The target was a transcriptional repressor from Anaerolineales. Its binding site spanned helices and adjoining loops and was rich in arginine.

Target sequence: MEHPDYLRDRFRDEGRRLTTQRRLILEVLQNSERHLDVETLHERVRSRDPRVSLATIYRSLAILKDMGLVEEHSLGQEHAHYEAAQQAPHYHFICCACGRVIEFDSDLVGQAVQDFQRQYGASVTDTHLRLSGRCLQCRNLDKEQHNEA

The starting binder, an antibody Fv: VH: EVQLQESGPSLVKPSQTLSLTCSVTGDLGPGSLWSWIRKFPGNKLEYMGYIIGSGLTDYHPSLKSRISITRDTSKNQHYLQLSSVTTEDTATYYCANLLIDYWGEGTLVTVSA VL: DIVLTQSPATLSVTPGDSVSLSCRASQSVDDYLHWYQQKSHESPRLLIKYVDFRESGIPSRFSGSGSGTDFTLSINSVETEDFGMYFCQQDLQDPETFGGGTKLEIK

In silico complex, binder last:
Amino acid sequence: MEHPDYLRDRFRDEGRRLTTQRRLILEVLQNSERHLDVETLHERVRSRDPRVSLATIYRSLAILKDMGLVEEHSLGQEHAHYEAAQQAPHYHFICCACGRVIEFDSDLVGQAVQDFQRQYGASVTDTHLRLSGRCLQCRNLDKEQHNEA
Amino acid sequence: EVQLQESGPSLVKPSQTLSLTCSVTGDLGPGSLWSWIRKFPGNKLEYMGYIIGSGLTDYHPSLKSRISITRDTSKNQHYLQLSSVTTEDTATYYCANLLIDYWGEGTLVTVSA
Amino acid sequence: DIVLTQSPATLSVTPGDSVSLSCRASQSVDDYLHWYQQKSHESPRLLIKYVDFRESGIPSRFSGSGSGTDFTLSINSVETEDFGMYFCQQDLQDPETFGGGTKLEIK
Repeated sequence: MEHPDYLRDRFRDEGRRLTTQRRLILEVLQNSERHLDVETLHERVRSRDPRVSLATIYRSLAILKDMGLVEEHSLGQEHAHYEAAQQAPHYHFICCACGRVIEFDSDLVGQAVQDFQRQYGASVTDTHLRLSGRCLQCRNLDKEQHNEA
Repeated sequence: EVQLQESGPSLVKPSQTLSLTCSVTGDLGPGSLWSWIRKFPGNKLEYMGYIIGSGLTDYHPSLKSRISITRDTSKNQHYLQLSSVTTEDTATYYCANLLIDYWGEGTLVTVSA
Repeated sequence: DIVLTQSPATLSVTPGDSVSLSCRASQSVDDYLHWYQQKSHESPRLLIKYVDFRESGIPSRFSGSGSGTDFTLSINSVETEDFGMYFCQQDLQDPETFGGGTKLEIK
């Protein structure tokens, strides 16, 4: 069973090509600590694909920024830094019993991040939420098994 | 509208340094990538190198010992310097912004004694 | 260096003909293959980027195809304004390189 490729669909919908290198750049940004400058991004991308030039990085960032997938933070216009944009978050619940995945979204997670940033003066660059437990169907089966006696 | 214009001497003597200026007018937006490309007699194109918005550069390996690309963002200008020129450096020189596919008109530089 | 070999060097056609221009890379350039047109006394102009994405304002008679090392620019029903030089270019790997060009001329 293939997983949906929402990123490729998004590029297709905007009439743009999702190259292997553009996907790699997004991966590096998503898995990095806070934002990266172009030099650091280039070094990390080259550790995975040594062919990738600095110009390829820069052209890809321009496209990714235009699509809203990457955010640019400029300090005096000479030292731009980049991070993966926070898309509308899609969080996952995984049922430990049947393996069902429920995809969901919540404004409350964003609010919790904002509260943390205010309270501690921090800048959060990465937020992960994965819930695990029992889905409704598995909970109902547990009730049925428990009630049979 | 964006316009790019190369300027500099049309004749340079061997062993001298070729210096060209690319002047940019119009609204390009942030994050520009500025390239220098030359076209030799016989219609061969050579990508010489580039400078990006952060000031980082990269150069064709065959030119790396003799080339410098710099910029002055306050003047919207980019500069090419190529040292120790020979007659083989005779070419039409273009500045370009390949992110948005703008090219200058090109300037012919002849290297001759 | 990645060498881009274009063929034919010259292509003589009558307006209305359909033509194909070839670009072969010495090693894979993935999708990072672009096509430029240069008419007499003009600067190069981007036609097709990333193999088959036609640039804004480029007539639909221009199309690109290919993958990896073998790429084609097709012009369906050549018009008189199409005569000039055509170059392929790769920008996956430094140094960026151009093909030697194909001259499209009137028969």

Numbering is sequential along each chain. Binder residues are marked VH or VL, and unmarked residues belong to the target. Initially, VH faced E39 and the helix bearing L54, A55, Y58 and R59, while VL covered the stretch from G15 to R22, along with R51, S53, T56 and R59. All structures and binding outcomes described here were computed, not measured.

## Mutant 1: VL 32 and 91

The VL Y32W + VL D91E mutant was predicted to bind more weakly than the starting design. Tryptophan kept the tyrosine's packing against T19, Q21 and T56, but its hydrogen bond went to Q21 instead of T19. Glutamate preserved the salt bridge to R59. The larger side chains may have fitted less well, though neither was tested alone.

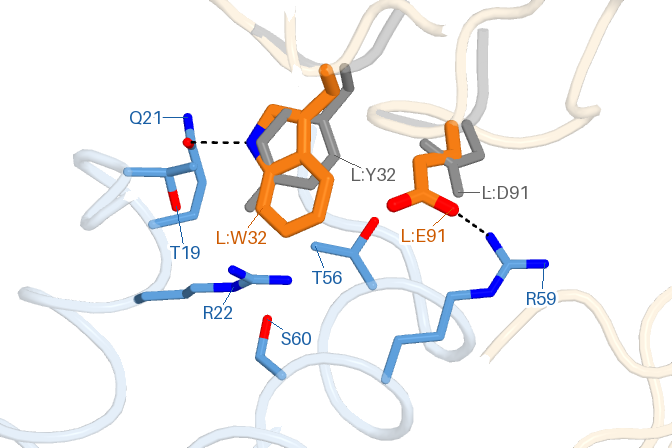
VL Y32W + VL D91E near T19, Q21, T56 and R59, with old side chains gray, new ones orange and target residues blue. The close-ups each come from a single predicted structure, whose polar contacts are dashed; the text follows the consensus of the predictions, so the two can differ.

## Mutant 2: VL 32 and 53

In predicted binding, VL Y32D + VL F53I was a step backward from the starting design. The short aspartate lost the tyrosine's hold on T19, Q21 and T56. Isoleucine touched only R16, where phenylalanine had also covered G15 and R17.

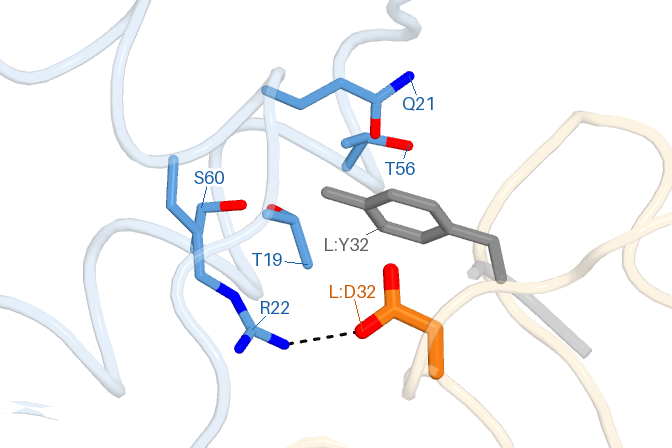
VL Y32D beside T19, Q21 and T56.

## Mutant 3: VH 52

For VH I52L, the predicted outcome was a loss of affinity. Leucine at this CDR-H2 position still lay against L54 and Y58 and also reached E39, so the contacts did not explain the decline.

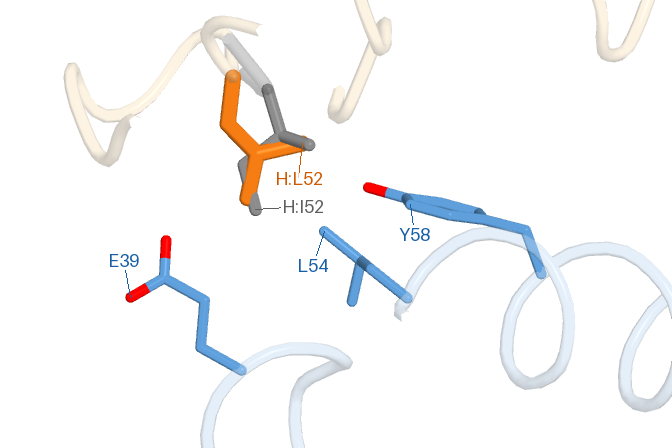
VH I52L near E39, L54 and Y58, with the old binder laid onto the new pose.

## Mutant 4: VH 98 and VL 32

The VH L98E + VL Y32S mutant was expected to bind less tightly than the starting design. Glutamate made a backbone hydrogen bond to R59, which leucine had only grazed. Serine made no lasting contact, probably being too short to stand in for tyrosine.

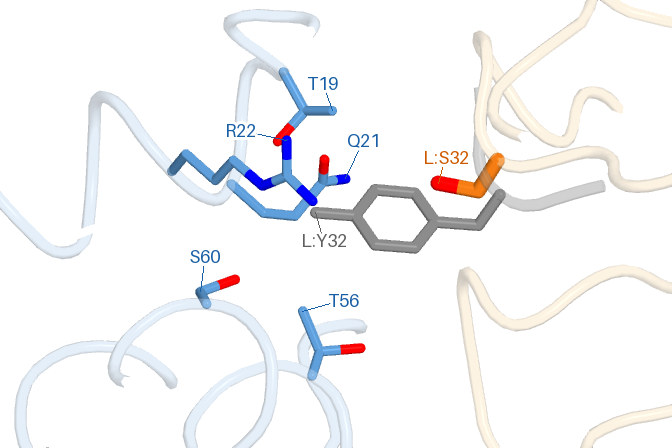
VL Y32S beside T19, Q21 and T56.

## Mutant 5: VH 50

In modelled binding, VH Y50L was a setback. Tyrosine had rested against L54 and A55 and hydrogen-bonded to the A55 backbone, whereas leucine met only L54. The missing ring and hydroxyl plausibly cost the binder an anchor, and nearby VH G53 also lost its bond to Y58.

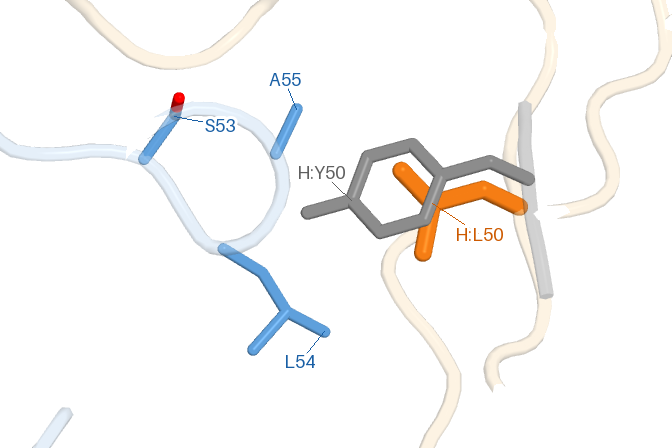
VH Y50L near S53, L54 and A55.

## Mutant 6: VL 91

For VL D91N, the prediction was a gain of affinity, making it the best design so far. The neutral amide in CDR-L3 gave up the salt bridge to R59 but kept the packing there and the backbone hydrogen bond to T56. New backbone bonds joined VL S28 to R51 and VL L92 to S53. The charge may have been dispensable because VL E96 also paired with R59.

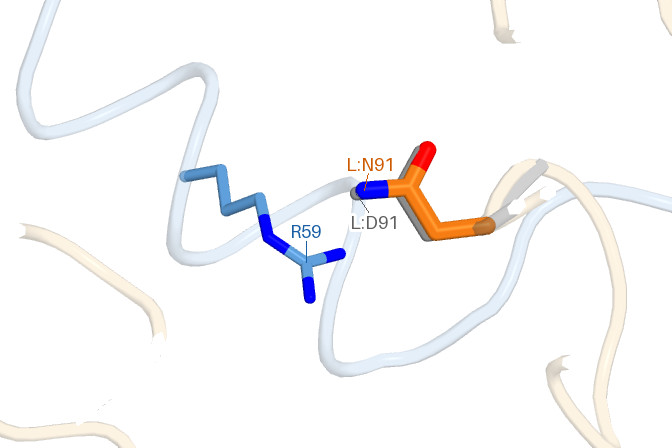
VL D91N beside R59.

## Mutant 7: VH 33 and 98, VL 32 and 51

The VH L33I + VH L98S + VL Y32N + VL V51I mutant was predicted to bind more strongly than the best design so far, and all four replacements were carried forward. VL N32 exchanged the tyrosine's packing and T19 bond for a hydrogen bond to Q21. VH I33 kept contact with A55, Y58 and R59, while VH S98 and VL I51 only brushed the target. No single replacement could be credited, but a ring at VL 32 was evidently not essential.

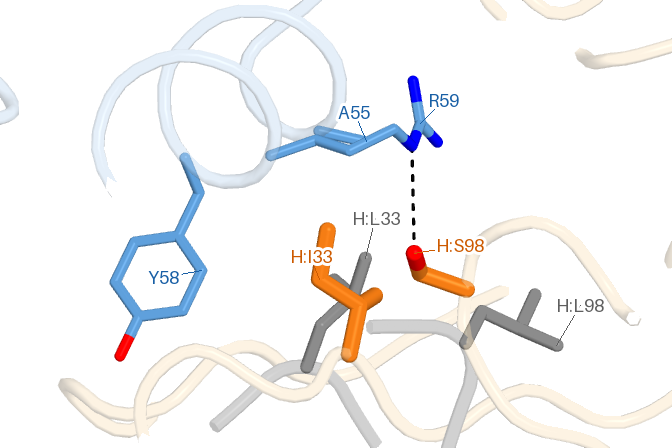
VH L33I + VH L98S near A55, Y58 and R59.

## Mutant 8: VH 33 and VL 51

In computed binding, VH I33T + VL I51F was a large step backward. The complex could not be modelled reliably, leaving the new contacts unknown. A polar threonine against A55 and Y58, or a bulky ring near R17, might have been responsible.

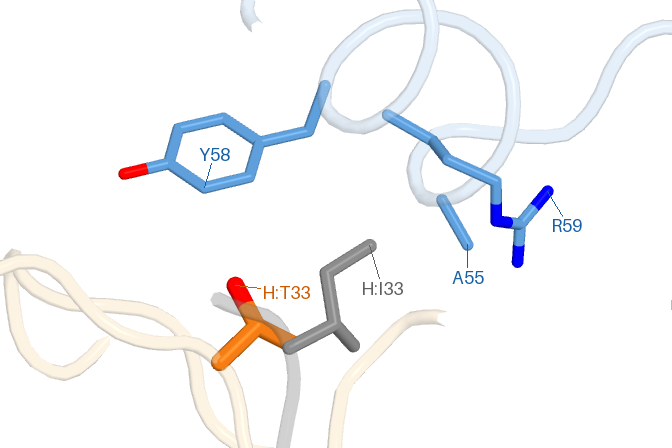
VH I33T near A55, Y58 and R59, with the mutant laid onto the earlier design's pose.

## Mutant 9: VH 33 and VL 31

For VH I33L + VL D31E, the predicted outcome was higher affinity, and this became the best design so far. Glutamate lost the aspartate's salt bridge to R17 but hydrogen-bonded to both the side chain and backbone of T20, presumably through its extra reach. The restored leucine contacted only A55, and VH S98 gained a backbone bond to R59. The two replacements were not tested separately.

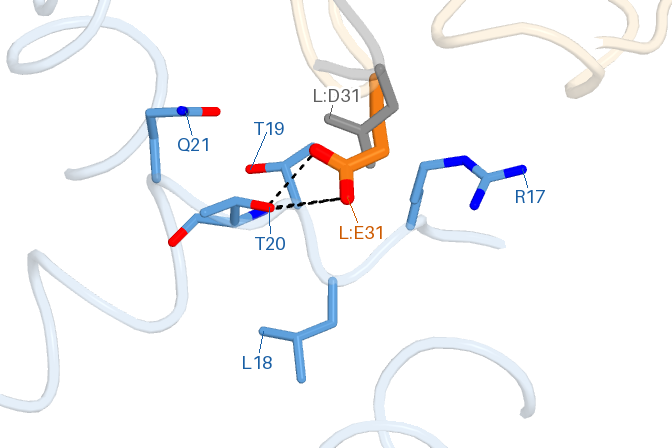
VL D31E beside R17, T19 and T20.

## Mutant 10: VL 31 and 53

The VL E31Q + VL F53Q mutant was expected to bind far more weakly than the best design so far. Both glutamines contacted only R17, so the T20 bonds and the packing against T19, G15 and R16 disappeared. VL N32 also lost its bond to Q21. The amide apparently could not substitute for the carboxylate, although removing the ring may have contributed.

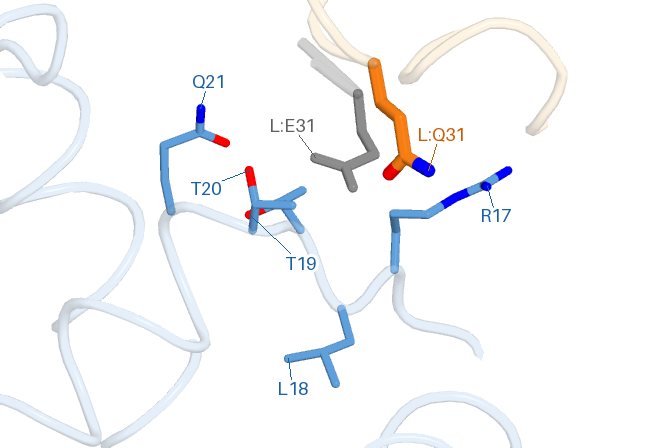
VL E31Q beside R17, T19 and T20.

## Mutant 11: VL 31

In predicted binding, VL E31M was a severe setback. Methionine kept the packing against R17 and T19 but made no hydrogen bonds to T20. Its neighbours suffered too, VL D30 losing its salt bridge to R51 and VL N32 its bond to Q21. This suggested that the glutamate's carboxylate helped hold CDR-L1 in place.

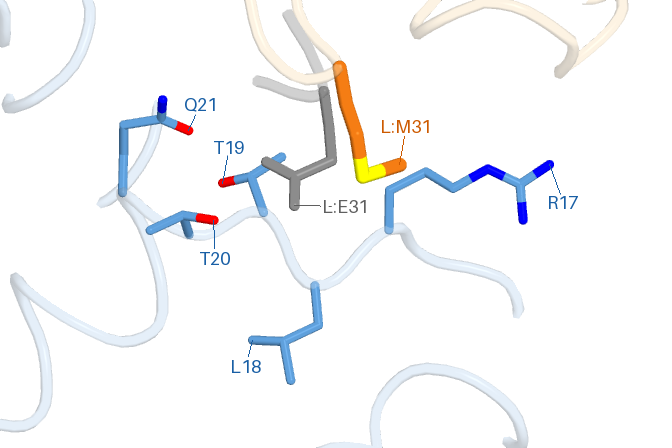
VL E31M beside R17, T19 and T20.

## Mutant 12: VL 51

For VL I51W, the computed outcome was lower affinity. Both side chains merely skimmed R17, but VL E31 and VL Y50 lost contacts with that arginine, and VL F53 came away from R16. The large indole probably acted indirectly, by disturbing its neighbours.

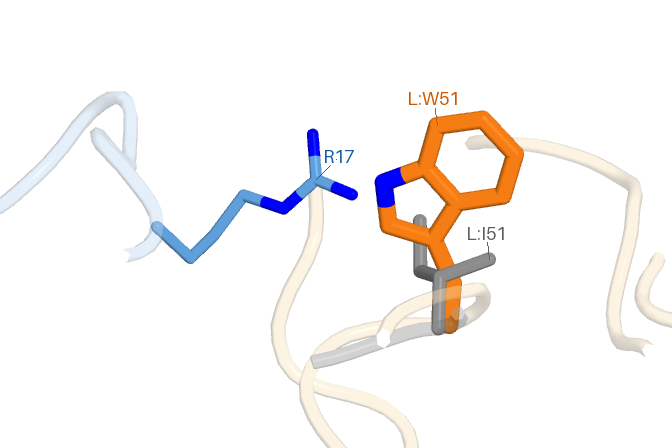
VL I51W near R17.

## Mutant 13: VH 53

The VH G53P mutant was predicted to bind on par with the best design so far and was not kept. Proline, which has no backbone NH, replaced the glycine's hydrogen bond to Y58 with packing against the same residue, apparently an even trade.

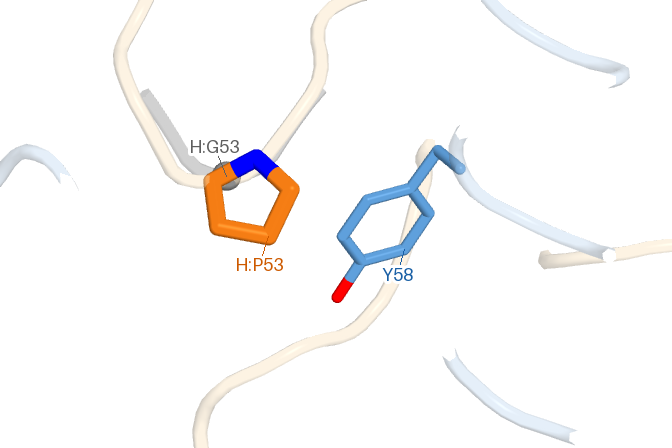
VH G53P beside Y58.

## Mutant 14: VL 53

In modelled binding, VL F53I was neither a gain nor a loss, and phenylalanine stayed. Isoleucine gave up G15 but still lay along R16 and R17, so an aliphatic side chain seemed sufficient. This hinted that VL Y32D had been the costlier replacement in mutant 2, though the backgrounds differed.

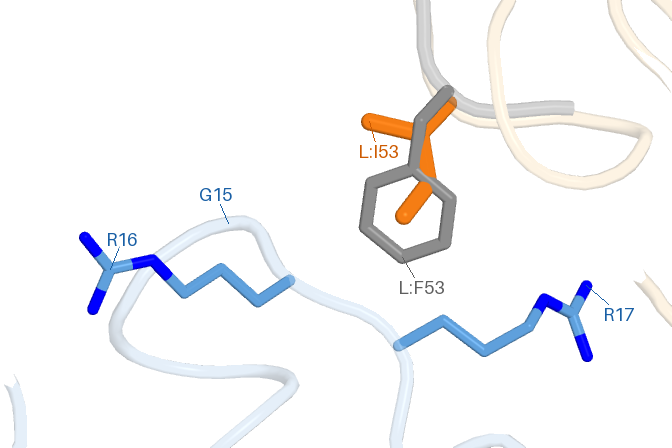
VL F53I beside G15, R16 and R17.

## Mutant 15: VH 32, 52 and 53, VL 92

For VH S32F + VH I52V + VH G53N + VL L92A, the prediction was a large loss of affinity. Alanine scarcely reached R51, whereas leucine had nestled against Q21, R51 and V52 and made backbone bonds to S53 and T56. VH V52 retained L54 and Y58, but VH F32 and VH N53 made no stable contact. Most of the lost contacts belonged to VL 92, although its share of the effect was not isolated.

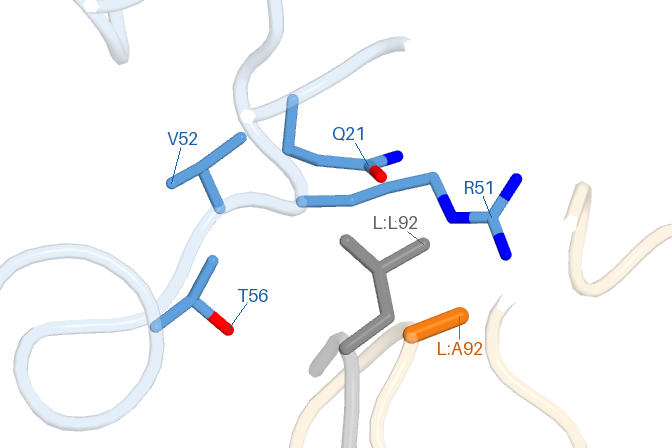
VL L92A among Q21, R51, V52 and T56.

## Mutant 16: VL 92

The VL L92N mutant was expected to bind more weakly than the best design so far. Asparagine hydrogen-bonded to Q21 but lost the leucine's packing and its backbone bonds to S53 and T56. VL D30 also lost its own bond to Q21. As with alanine, the result suggested that nonpolar bulk here seated the CDR-L3 backbone against the target.

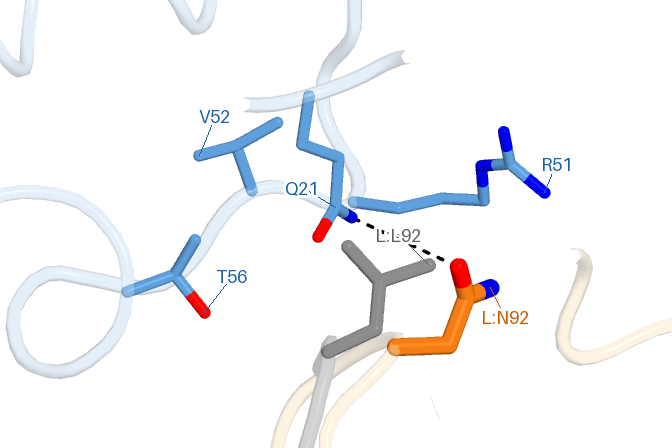
VL L92N among Q21, R51, V52 and T56.

## The final design and the target's preferences

The best design overall was mutant 9, predicted to bind far more strongly than the start. It carried VH L98S + VL D31E + VL Y32N + VL V51I + VL D91N.

Final sequence: VH: EVQLQESGPSLVKPSQTLSLTCSVTGDLGPGSLWSWIRKFPGNKLEYMGYIIGSGLTDYHPSLKSRISITRDTSKNQHYLQLSSVTTEDTATYYCANSLIDYWGEGTLVTVSA VL: DIVLTQSPATLSVTPGDSVSLSCRASQSVDENLHWYQQKSHESPRLLIKYIDFRESGIPSRFSGSGSGTDFTLSINSVETEDFGMYFCQQNLQDPETFGGGTKLEIK

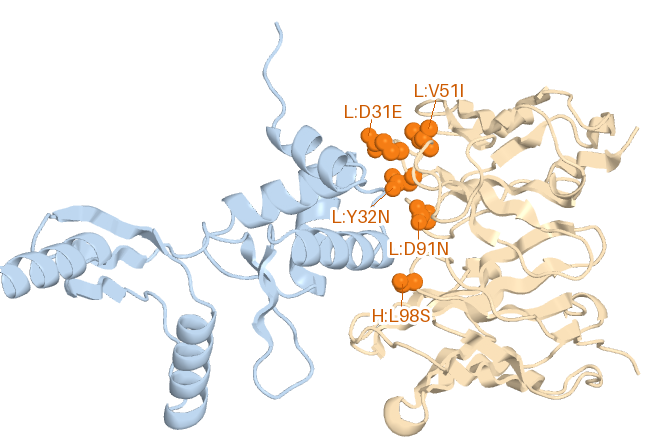
The final complex, with the target pale blue, the binder pale orange and side chains that differ from the start as orange spheres.

The predictions favored well-placed hydrogen bonds and packing, even at the expense of some salt bridges. Acidic VL D30, VL D52 and VL E96 paired with R51, R17 and R59 and were never varied, but at VL 91 neutral asparagine was preferred to aspartate. The clearest preferences were for glutamate at VL 31, reaching T20, and leucine at VL 92, against Q21, R51 and V52. Asparagine served at VL 32, though it was never tested alone, and VL 53 accepted either phenylalanine or isoleucine along R16 and R17.

Against the helix from L54 to R59, the predictions favored tyrosine at VH 50, isoleucine at VH 52 and probably an aliphatic residue at VH 33, with glycine or proline at VH 53. They argued against neutral side chains at VL 31, small or polar ones at VL 92, large aromatic rings at VL 51 and, less certainly, aspartate, serine or tryptophan at VL 32.